# Side-chain replacements in a nanobody designed against a Sel1 repeat protein

The target is a Sel1 repeat-containing protein from Rhodanobacteraceae, or possibly one domain of it. The site is mostly helical, with a few loop residues, and offers aromatic, aliphatic and charged side chains.

Target sequence: MKGRDQRYKTALKLMQRGGDVAKAHALLAAAADDGDAFSIYALGTWRLHGFFLKKNLREAARLLRLAADADVAYACFDLAICYEQGEGVKKNLSHAAKYYLRAFLLGDEESAASVERIFCWYGSELNLRAISKEFVRATRLS

Starting nanobody sequence: QVQLVESGGGLVQPGRSLRLSCAASGYGGKGLLMAWYRQAPGKQRELVASILRDGWAKYADSVKGRFTISRDNGKNTVYLQMNSLKPEDTAVYYCNVGGDSYWGQGTQVTVSS

Backbone model:
């Protein structure tokens, strides 16, 4: 949990023990309002899956995009799925490929299989120039 | 193909503990939501606990405080630590990945004196 807001850590620990959803939500919402990217990501996943909050795919995609812009690897991966399936956003396989690749380069090694799959299944339909630019940009990260 | 392998079931006395494991393979490493369900004879399958990839967990009221769900994303494995087991926990326990899409074959848990 390195680099996590204390409110995020407290909320996560609380819910891992079957605790009070309203308290956890208040903590996450406060941290997200202050710009904590992991708290924004968590609220995104709650909206994506209807987990503690009413499912809302459009709001999920909005929150996932905010967290992905802050380089939360899991948010990039989840957003890639949204683009691949057209959930909360218009389906876009090139965006999906870019976000799977970004998630992998940010350290989510499980994303490699999704990168392989999308190229194997849809390679001729992808905007390879845009994806190559993303790869070059991401590899310049320190 | 997706394969889910449950383990850790058995016969135990009331008050004892068991730890269930479920390793998922062939799912492309994408168990965003993993869960344990159970089904007692003559009853409908019910959710026991579920967990998101970033660790958010929820539980059925009947198991809160006694059961703990956890996962190892590197092994694509979900666990259920079941403490203070009661006869009413007797059921076949099923691993679930991807909502209602992928199910294991189940592992029997029997709690009796």

Residues are numbered sequentially along each chain, not by an antibody scheme. Each candidate is made from, and compared with, the baseline, meaning the best design so far. All structures and outcomes here come from computation, with nothing measured in the lab.

1. What does Gly28Ile/Leu32Lys do in CDR1, the nanobody's first binding loop? Predicted binding is improved, and this candidate becomes the baseline. Leu32 lies against the target's His49, Phe77 and Ile81, while lysine keeps Phe77 and forms a salt bridge with target Glu110. Ile28 makes no lasting contact, and the binder's Arg53 loses its links to target Phe77 and Asp78. The new charge pair may explain the gain, but neither replacement is tested alone.

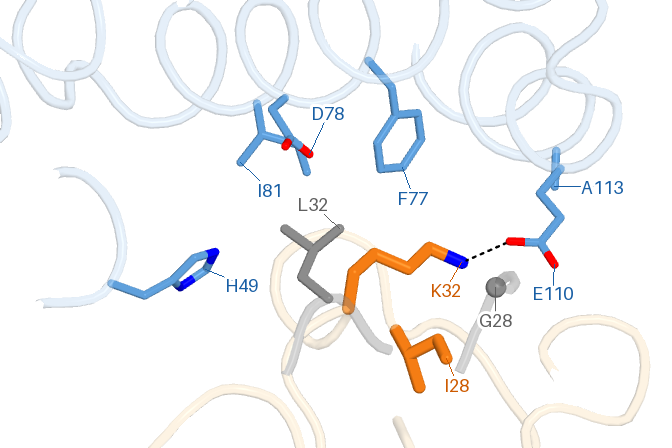
Gly28Ile/Leu32Lys near target His49, Phe77, Ile81 and Glu110, with old side chains in gray, new ones in orange and target residues in blue. In every panel, a dashed line is a polar contact in that particular model; the text goes by what most predictions agree on, which may be fewer bonds.

2. How does Arg53Ile fare in the second binding loop, CDR2? The modelled interaction gets weaker. Arg53 rests on target Tyr74 and forms salt bridges with Asp108 and Glu110. Isoleucine keeps the tyrosine contact but cannot pair with the acids, and the pose shifts, suggesting that the charge helps position the nanobody.

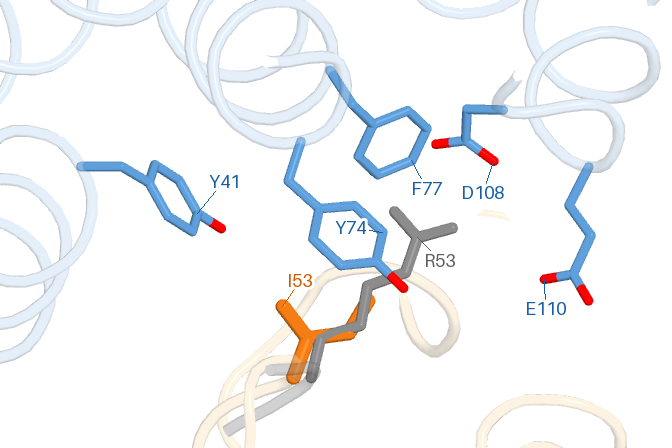
Arg53Ile beside target Tyr74, Asp108 and Glu110.

3. What happens with Trp56Asn, also in CDR2? Predicted binding is sharply reduced. Trp56 sits in a hydrophobic pocket formed by the target's Tyr8, Ala11, Leu12, Met15, Leu28, Ala42, Trp46 and Phe51. With asparagine, the nanobody cannot be placed reliably, probably because a small polar side chain leaves that pocket unfilled.

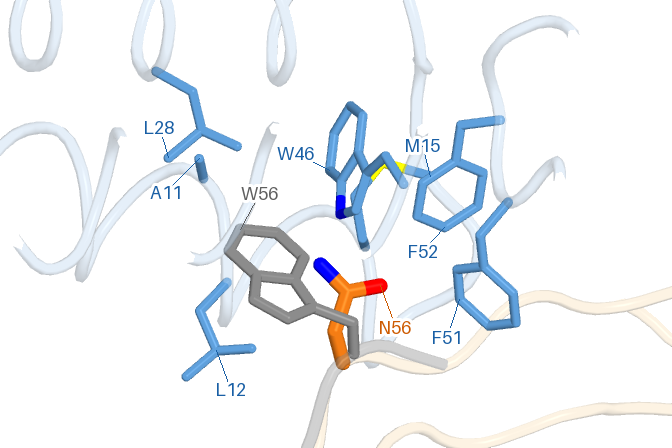
Trp56Asn laid onto the baseline pose, among target Leu12, Met15, Leu28 and Trp46.

4. And Leu33Pro, back in CDR1? The modelled interaction gets stronger, so proline joins the baseline. Leucine touches target His49 and Phe51, whereas proline touches only His49. The binder's Asn73 and the backbone of its Gly74 gain hydrogen bonds to target Tyr74 and Glu110, respectively, while Lys32 loses its Phe77 contact and salt bridge. Proline restricts the backbone and may settle the loop in a more suitable shape.

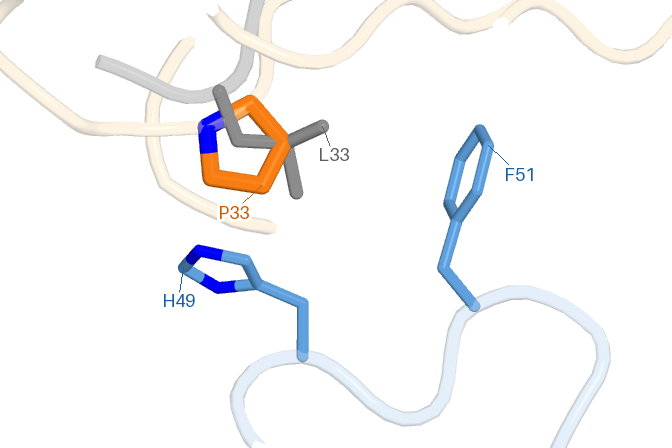
Leu33Pro next to target His49 and Phe51.

5. What does Leu52Trp bring to CDR2? It makes the modelled interaction much weaker. Leu52 fits against the target's Thr45, His49 and Phe51. Tryptophan keeps the first two and adds a hydrogen bond to target Tyr41, but loses Phe51, and the hydrogen bonds from binder Asn73 and Gly74 disappear. The large ring may disturb the fit of the surrounding interface.

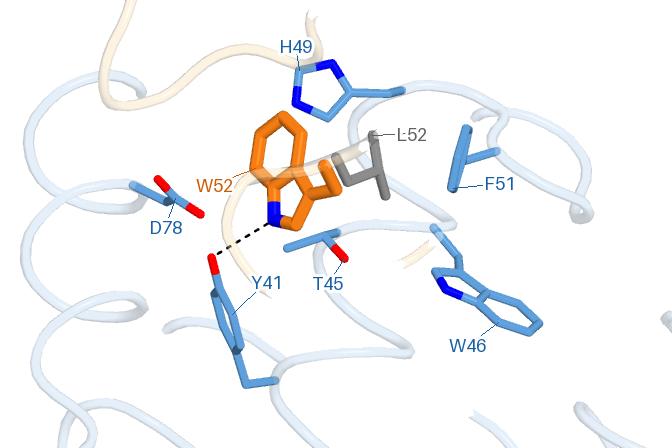
Leu52Trp with target Tyr41, Thr45, His49 and Phe51.

6. Does Lys58Ile in CDR2 make a difference? Predicted binding is essentially unchanged, and the baseline keeps lysine. Both side chains lean on target Phe51 and Phe52. Isoleucine also reaches target Val21, though a few contacts elsewhere drop away. Lysine seems to serve here through its hydrocarbon stem more than its charge.

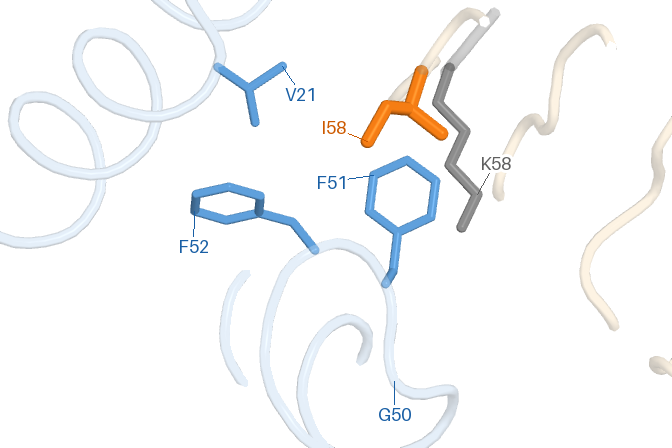
Lys58Ile near target Val21, Phe51 and Phe52.

7. What follows from Arg53Asp? Predicted binding is greatly reduced. Arginine's salt bridges to target Asp108 and Glu110 are no longer possible, and no dependable pose emerges. Aspartate is short and negative, so it probably adds repulsion from this acidic patch to the loss of attraction.

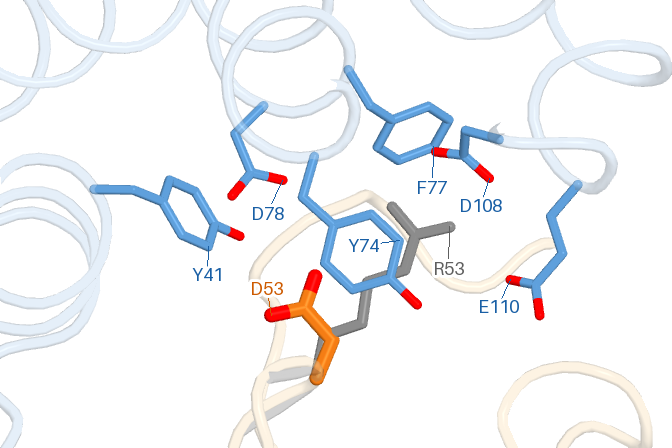
Arg53Asp laid onto the baseline pose, with target Tyr74, Asp78, Asp108 and Glu110.

8. How does the CDR2 pair Ser50Asp/Tyr59Asp compare? The modelled interaction is weaker. Binder position 50 touches target Phe51 either way. Tyr59, however, hydrogen-bonds to the backbone of target Gln16 and covers Gly18, while the shorter aspartate holds no stable contact. The binder's Arg53 also loses its bridge to Glu110. Removing the tyrosine is a plausible cause, though the two replacements cannot be separated.

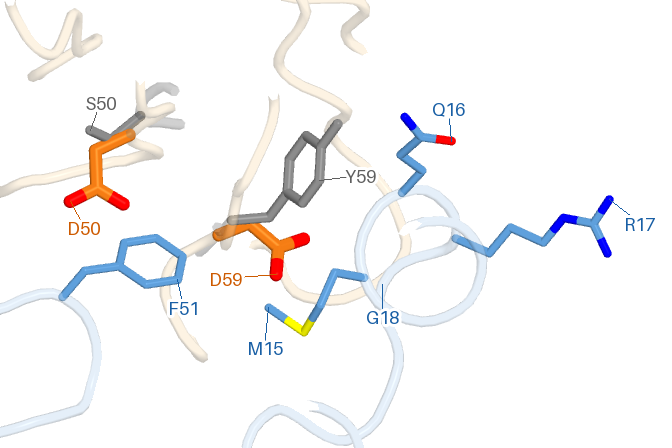
Ser50Asp/Tyr59Asp alongside target Gln16, Gly18 and Phe51.

9. What about Ile51Val in CDR2? Predicted binding stays about the same, and isoleucine remains. Both residues only graze target Phe51, so trimming one carbon probably changes little that the target encounters.

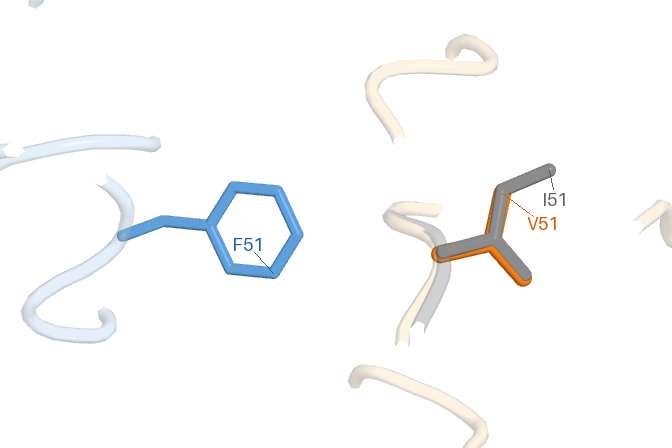
Ile51Val beside target Phe51.

10. How does the design respond to Tyr27Gln in CDR1? The modelled interaction holds about level, and the baseline stands. Tyrosine lies against target Arg117, whereas glutamine forms a hydrogen bond with it. One kind of contact appears to substitute for the other.

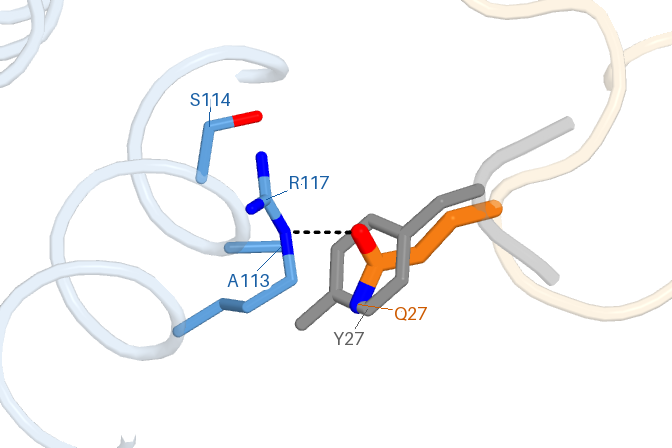
Tyr27Gln near target Ala113, Ser114 and Arg117.

11. What is the effect of Arg53Trp/Tyr59Met? Predicted binding is heavily reduced. Tryptophan keeps arginine's contact with target Tyr74 but gives up both salt bridges, and methionine loses tyrosine's hold on target Gln16 and Gly18. Three hydrogen bonds elsewhere go too, and a new bridge from binder Lys30 to target Asp108 evidently does not compensate. Either replacement, or both, could be responsible.

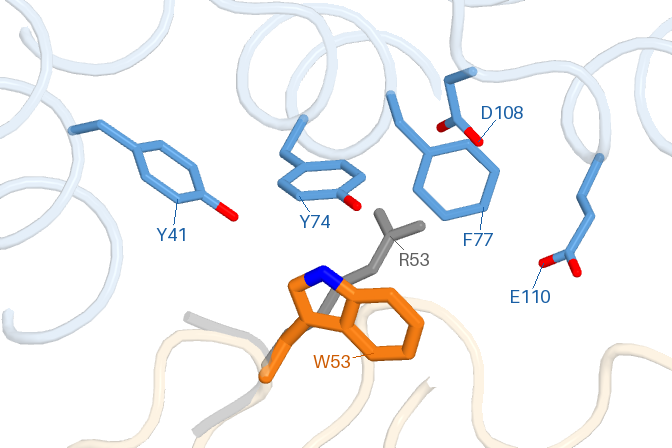
Arg53Trp with target Tyr74, Phe77, Asp108 and Glu110.

12. Where does Arg53Met land? The modelled interaction gets much weaker. Methionine is long and flexible like arginine and still meets target Tyr74, but has no charge for Asp108 and Glu110. The pose moves, and backbone hydrogen bonds to target Gln16 and Glu110 are lost. As with isoleucine, nonpolar contact alone seems insufficient here.

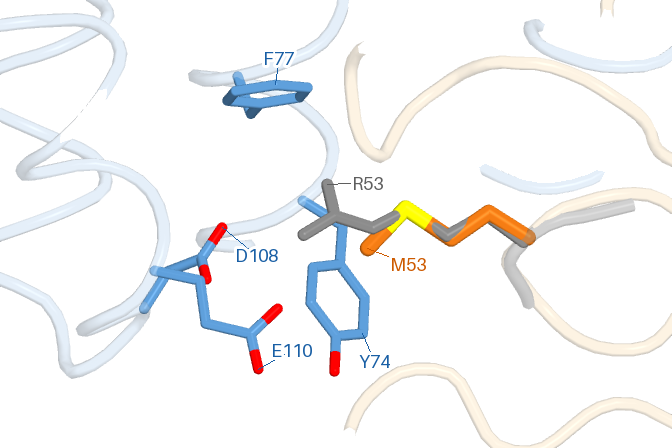
Arg53Met next to target Tyr74, Asp108 and Glu110.

13. What does Ala57Tyr do in CDR2? Predicted binding is reduced. Alanine only brushes the target's Met15, Gln16, Phe51 and Phe52. Tyrosine presses against Gln16 and hydrogen-bonds to it, but binder Gly55 loses its own bond to that residue, and binder Leu52 comes away from target Thr45 and His49. The added bulk may displace its neighbours in the loop.

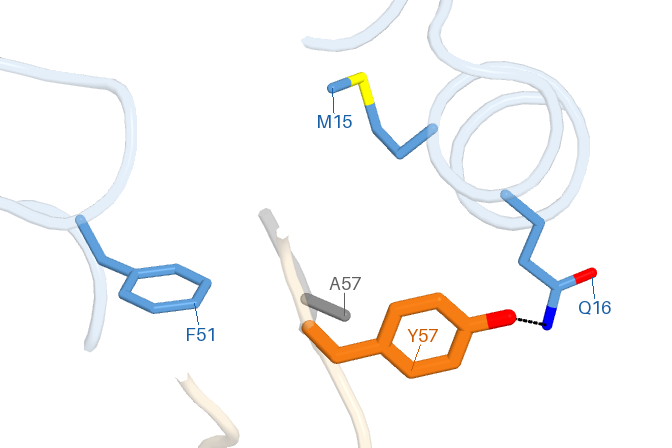
Ala57Tyr with target Met15, Gln16 and Phe51.

14. How does Leu52Val turn out? It weakens the modelled interaction. Of leucine's contacts with target Thr45, His49 and Phe51, the shorter valine retains only Phe51, and binder Gly55 loses its hydrogen bond to target Gln16. Together with the tryptophan result, this suggests a space suited to leucine's intermediate size.

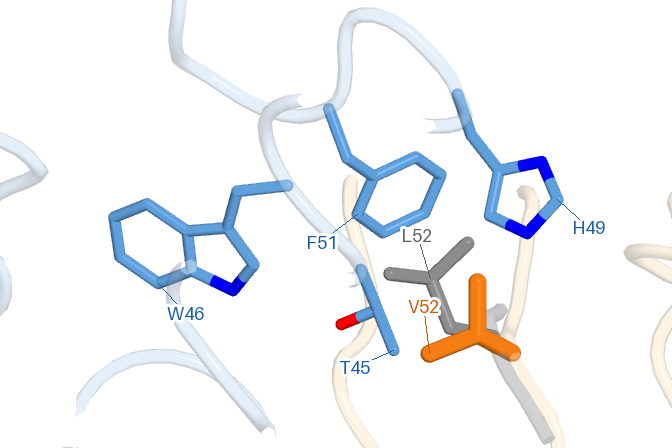
Leu52Val among target Thr45, Trp46, His49 and Phe51.

15. What comes of Lys58Ala? Predicted binding is effectively unchanged, so lysine stays. Alanine keeps the contact with target Phe51 but falls short of Phe52. With isoleucine also tolerated, neither length nor charge looks essential at this position.

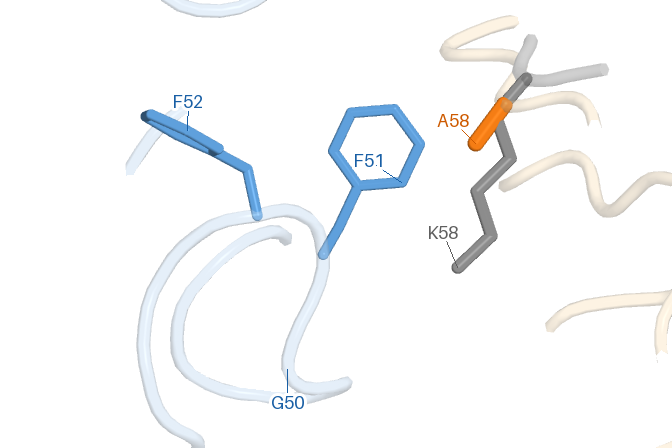
Lys58Ala beside target Gly50, Phe51 and Phe52.

16. How does Trp56Phe fare? Predicted binding is improved, and this candidate becomes the baseline. Phenylalanine retains all of tryptophan's pocket contacts except target Phe51. Elsewhere, binder Leu52 loses target Thr45, and Gly55 loses its bond to target Gln16. The contacts alone do not explain the gain, but a smaller ring may sit more comfortably while supplying the hydrophobic bulk that asparagine lacks.

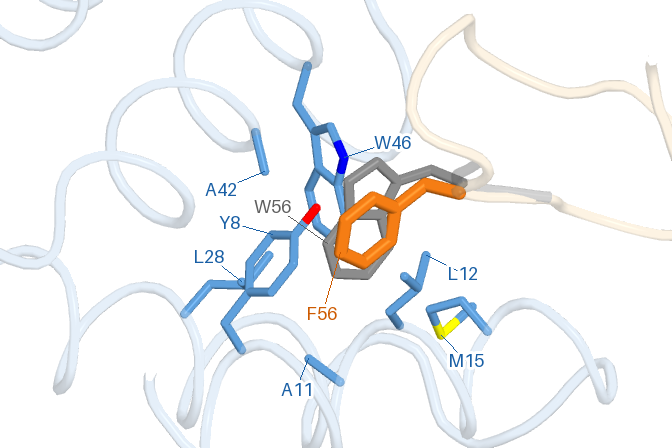
Trp56Phe among target Tyr8, Ala11, Leu12, Met15, Leu28, Ala42 and Trp46.

17. What about Lys30Arg/Asp54Asn, spanning CDR1 and CDR2? The modelled interaction is about as strong as before, and neither replacement is kept. Arginine preserves lysine's contact with target Phe77 and its salt bridge to Glu110. Asparagine, like aspartate, rests on target Tyr41, and adds a hydrogen bond to Thr45. These similar side chains appear to do much the same jobs.

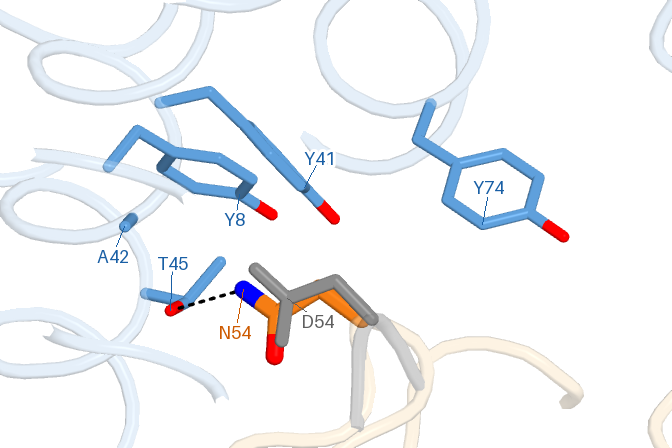
Asp54Asn near target Tyr41, Ala42 and Thr45.

18. What happens with Gly31Ser/Asp54Leu in the same two loops? Predicted binding is reduced, and the baseline stands. Serine keeps glycine's backbone hydrogen bond to target His49 and also touches Phe77, while leucine extends from target Tyr41 to Ala42 and Tyr74. Meanwhile, binder Lys30 and Lys58 lose target Phe77 and Phe52, respectively. The contacts give no clear reason for the decline, and neither replacement is isolated.

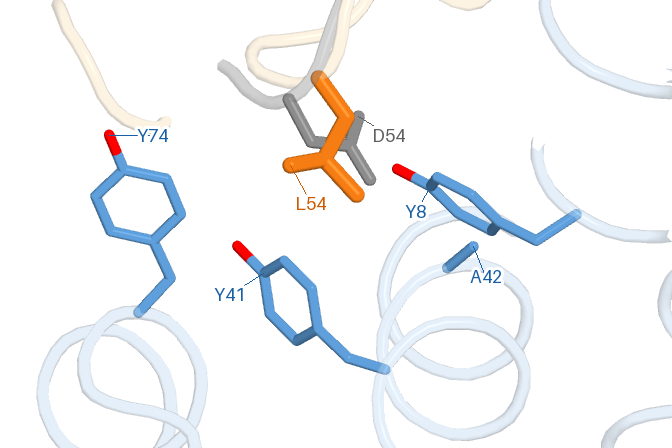
Asp54Leu with target Tyr8, Tyr41, Ala42 and Tyr74.

The best design overall carries Gly28Ile/Leu32Lys/Leu33Pro/Trp56Phe. Its predicted binding is greatly improved over the start, and its interface is modelled with confidence.

Final nanobody sequence: QVQLVESGGGLVQPGRSLRLSCAASGYIGKGKPMAWYRQAPGKQRELVASILRDGFAKYADSVKGRFTISRDNGKNTVYLQMNSLKPEDTAVYYCNVGGDSYWGQGTQVTVSS

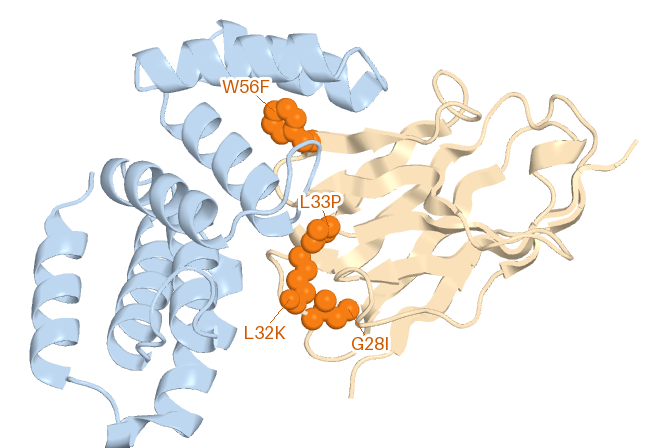
The whole final complex, with the target in pale blue, the nanobody in pale orange and side chains that differ from the start as orange spheres.

So what does this target want from a binder? The predictions favor two anchors in CDR2. Position 56 calls for an aromatic ring in the target's hydrophobic pocket, with phenylalanine ahead of tryptophan. Position 53 does best with arginine, whose long, positive side chain reaches target Asp108 and Glu110. Around them, the favored binder residues are a medium-sized leucine at 52, a small alanine at 57 and probably tyrosine at 59, although that one is replaced only in pairs.

In CDR1, the predictions favor proline at 33, against target His49, and the Ile28/Lys32 pair, though neither of those two keeps a steady contact in the final model. A positive side chain at binder position 30 pairs with target Glu110, and binder positions 27, 51 and 58 tolerate the replacements tried. The predictions argue against a neutral or acidic residue at binder position 53, a small polar one at 56, a larger or smaller one at 52, and a bulky ring at 57.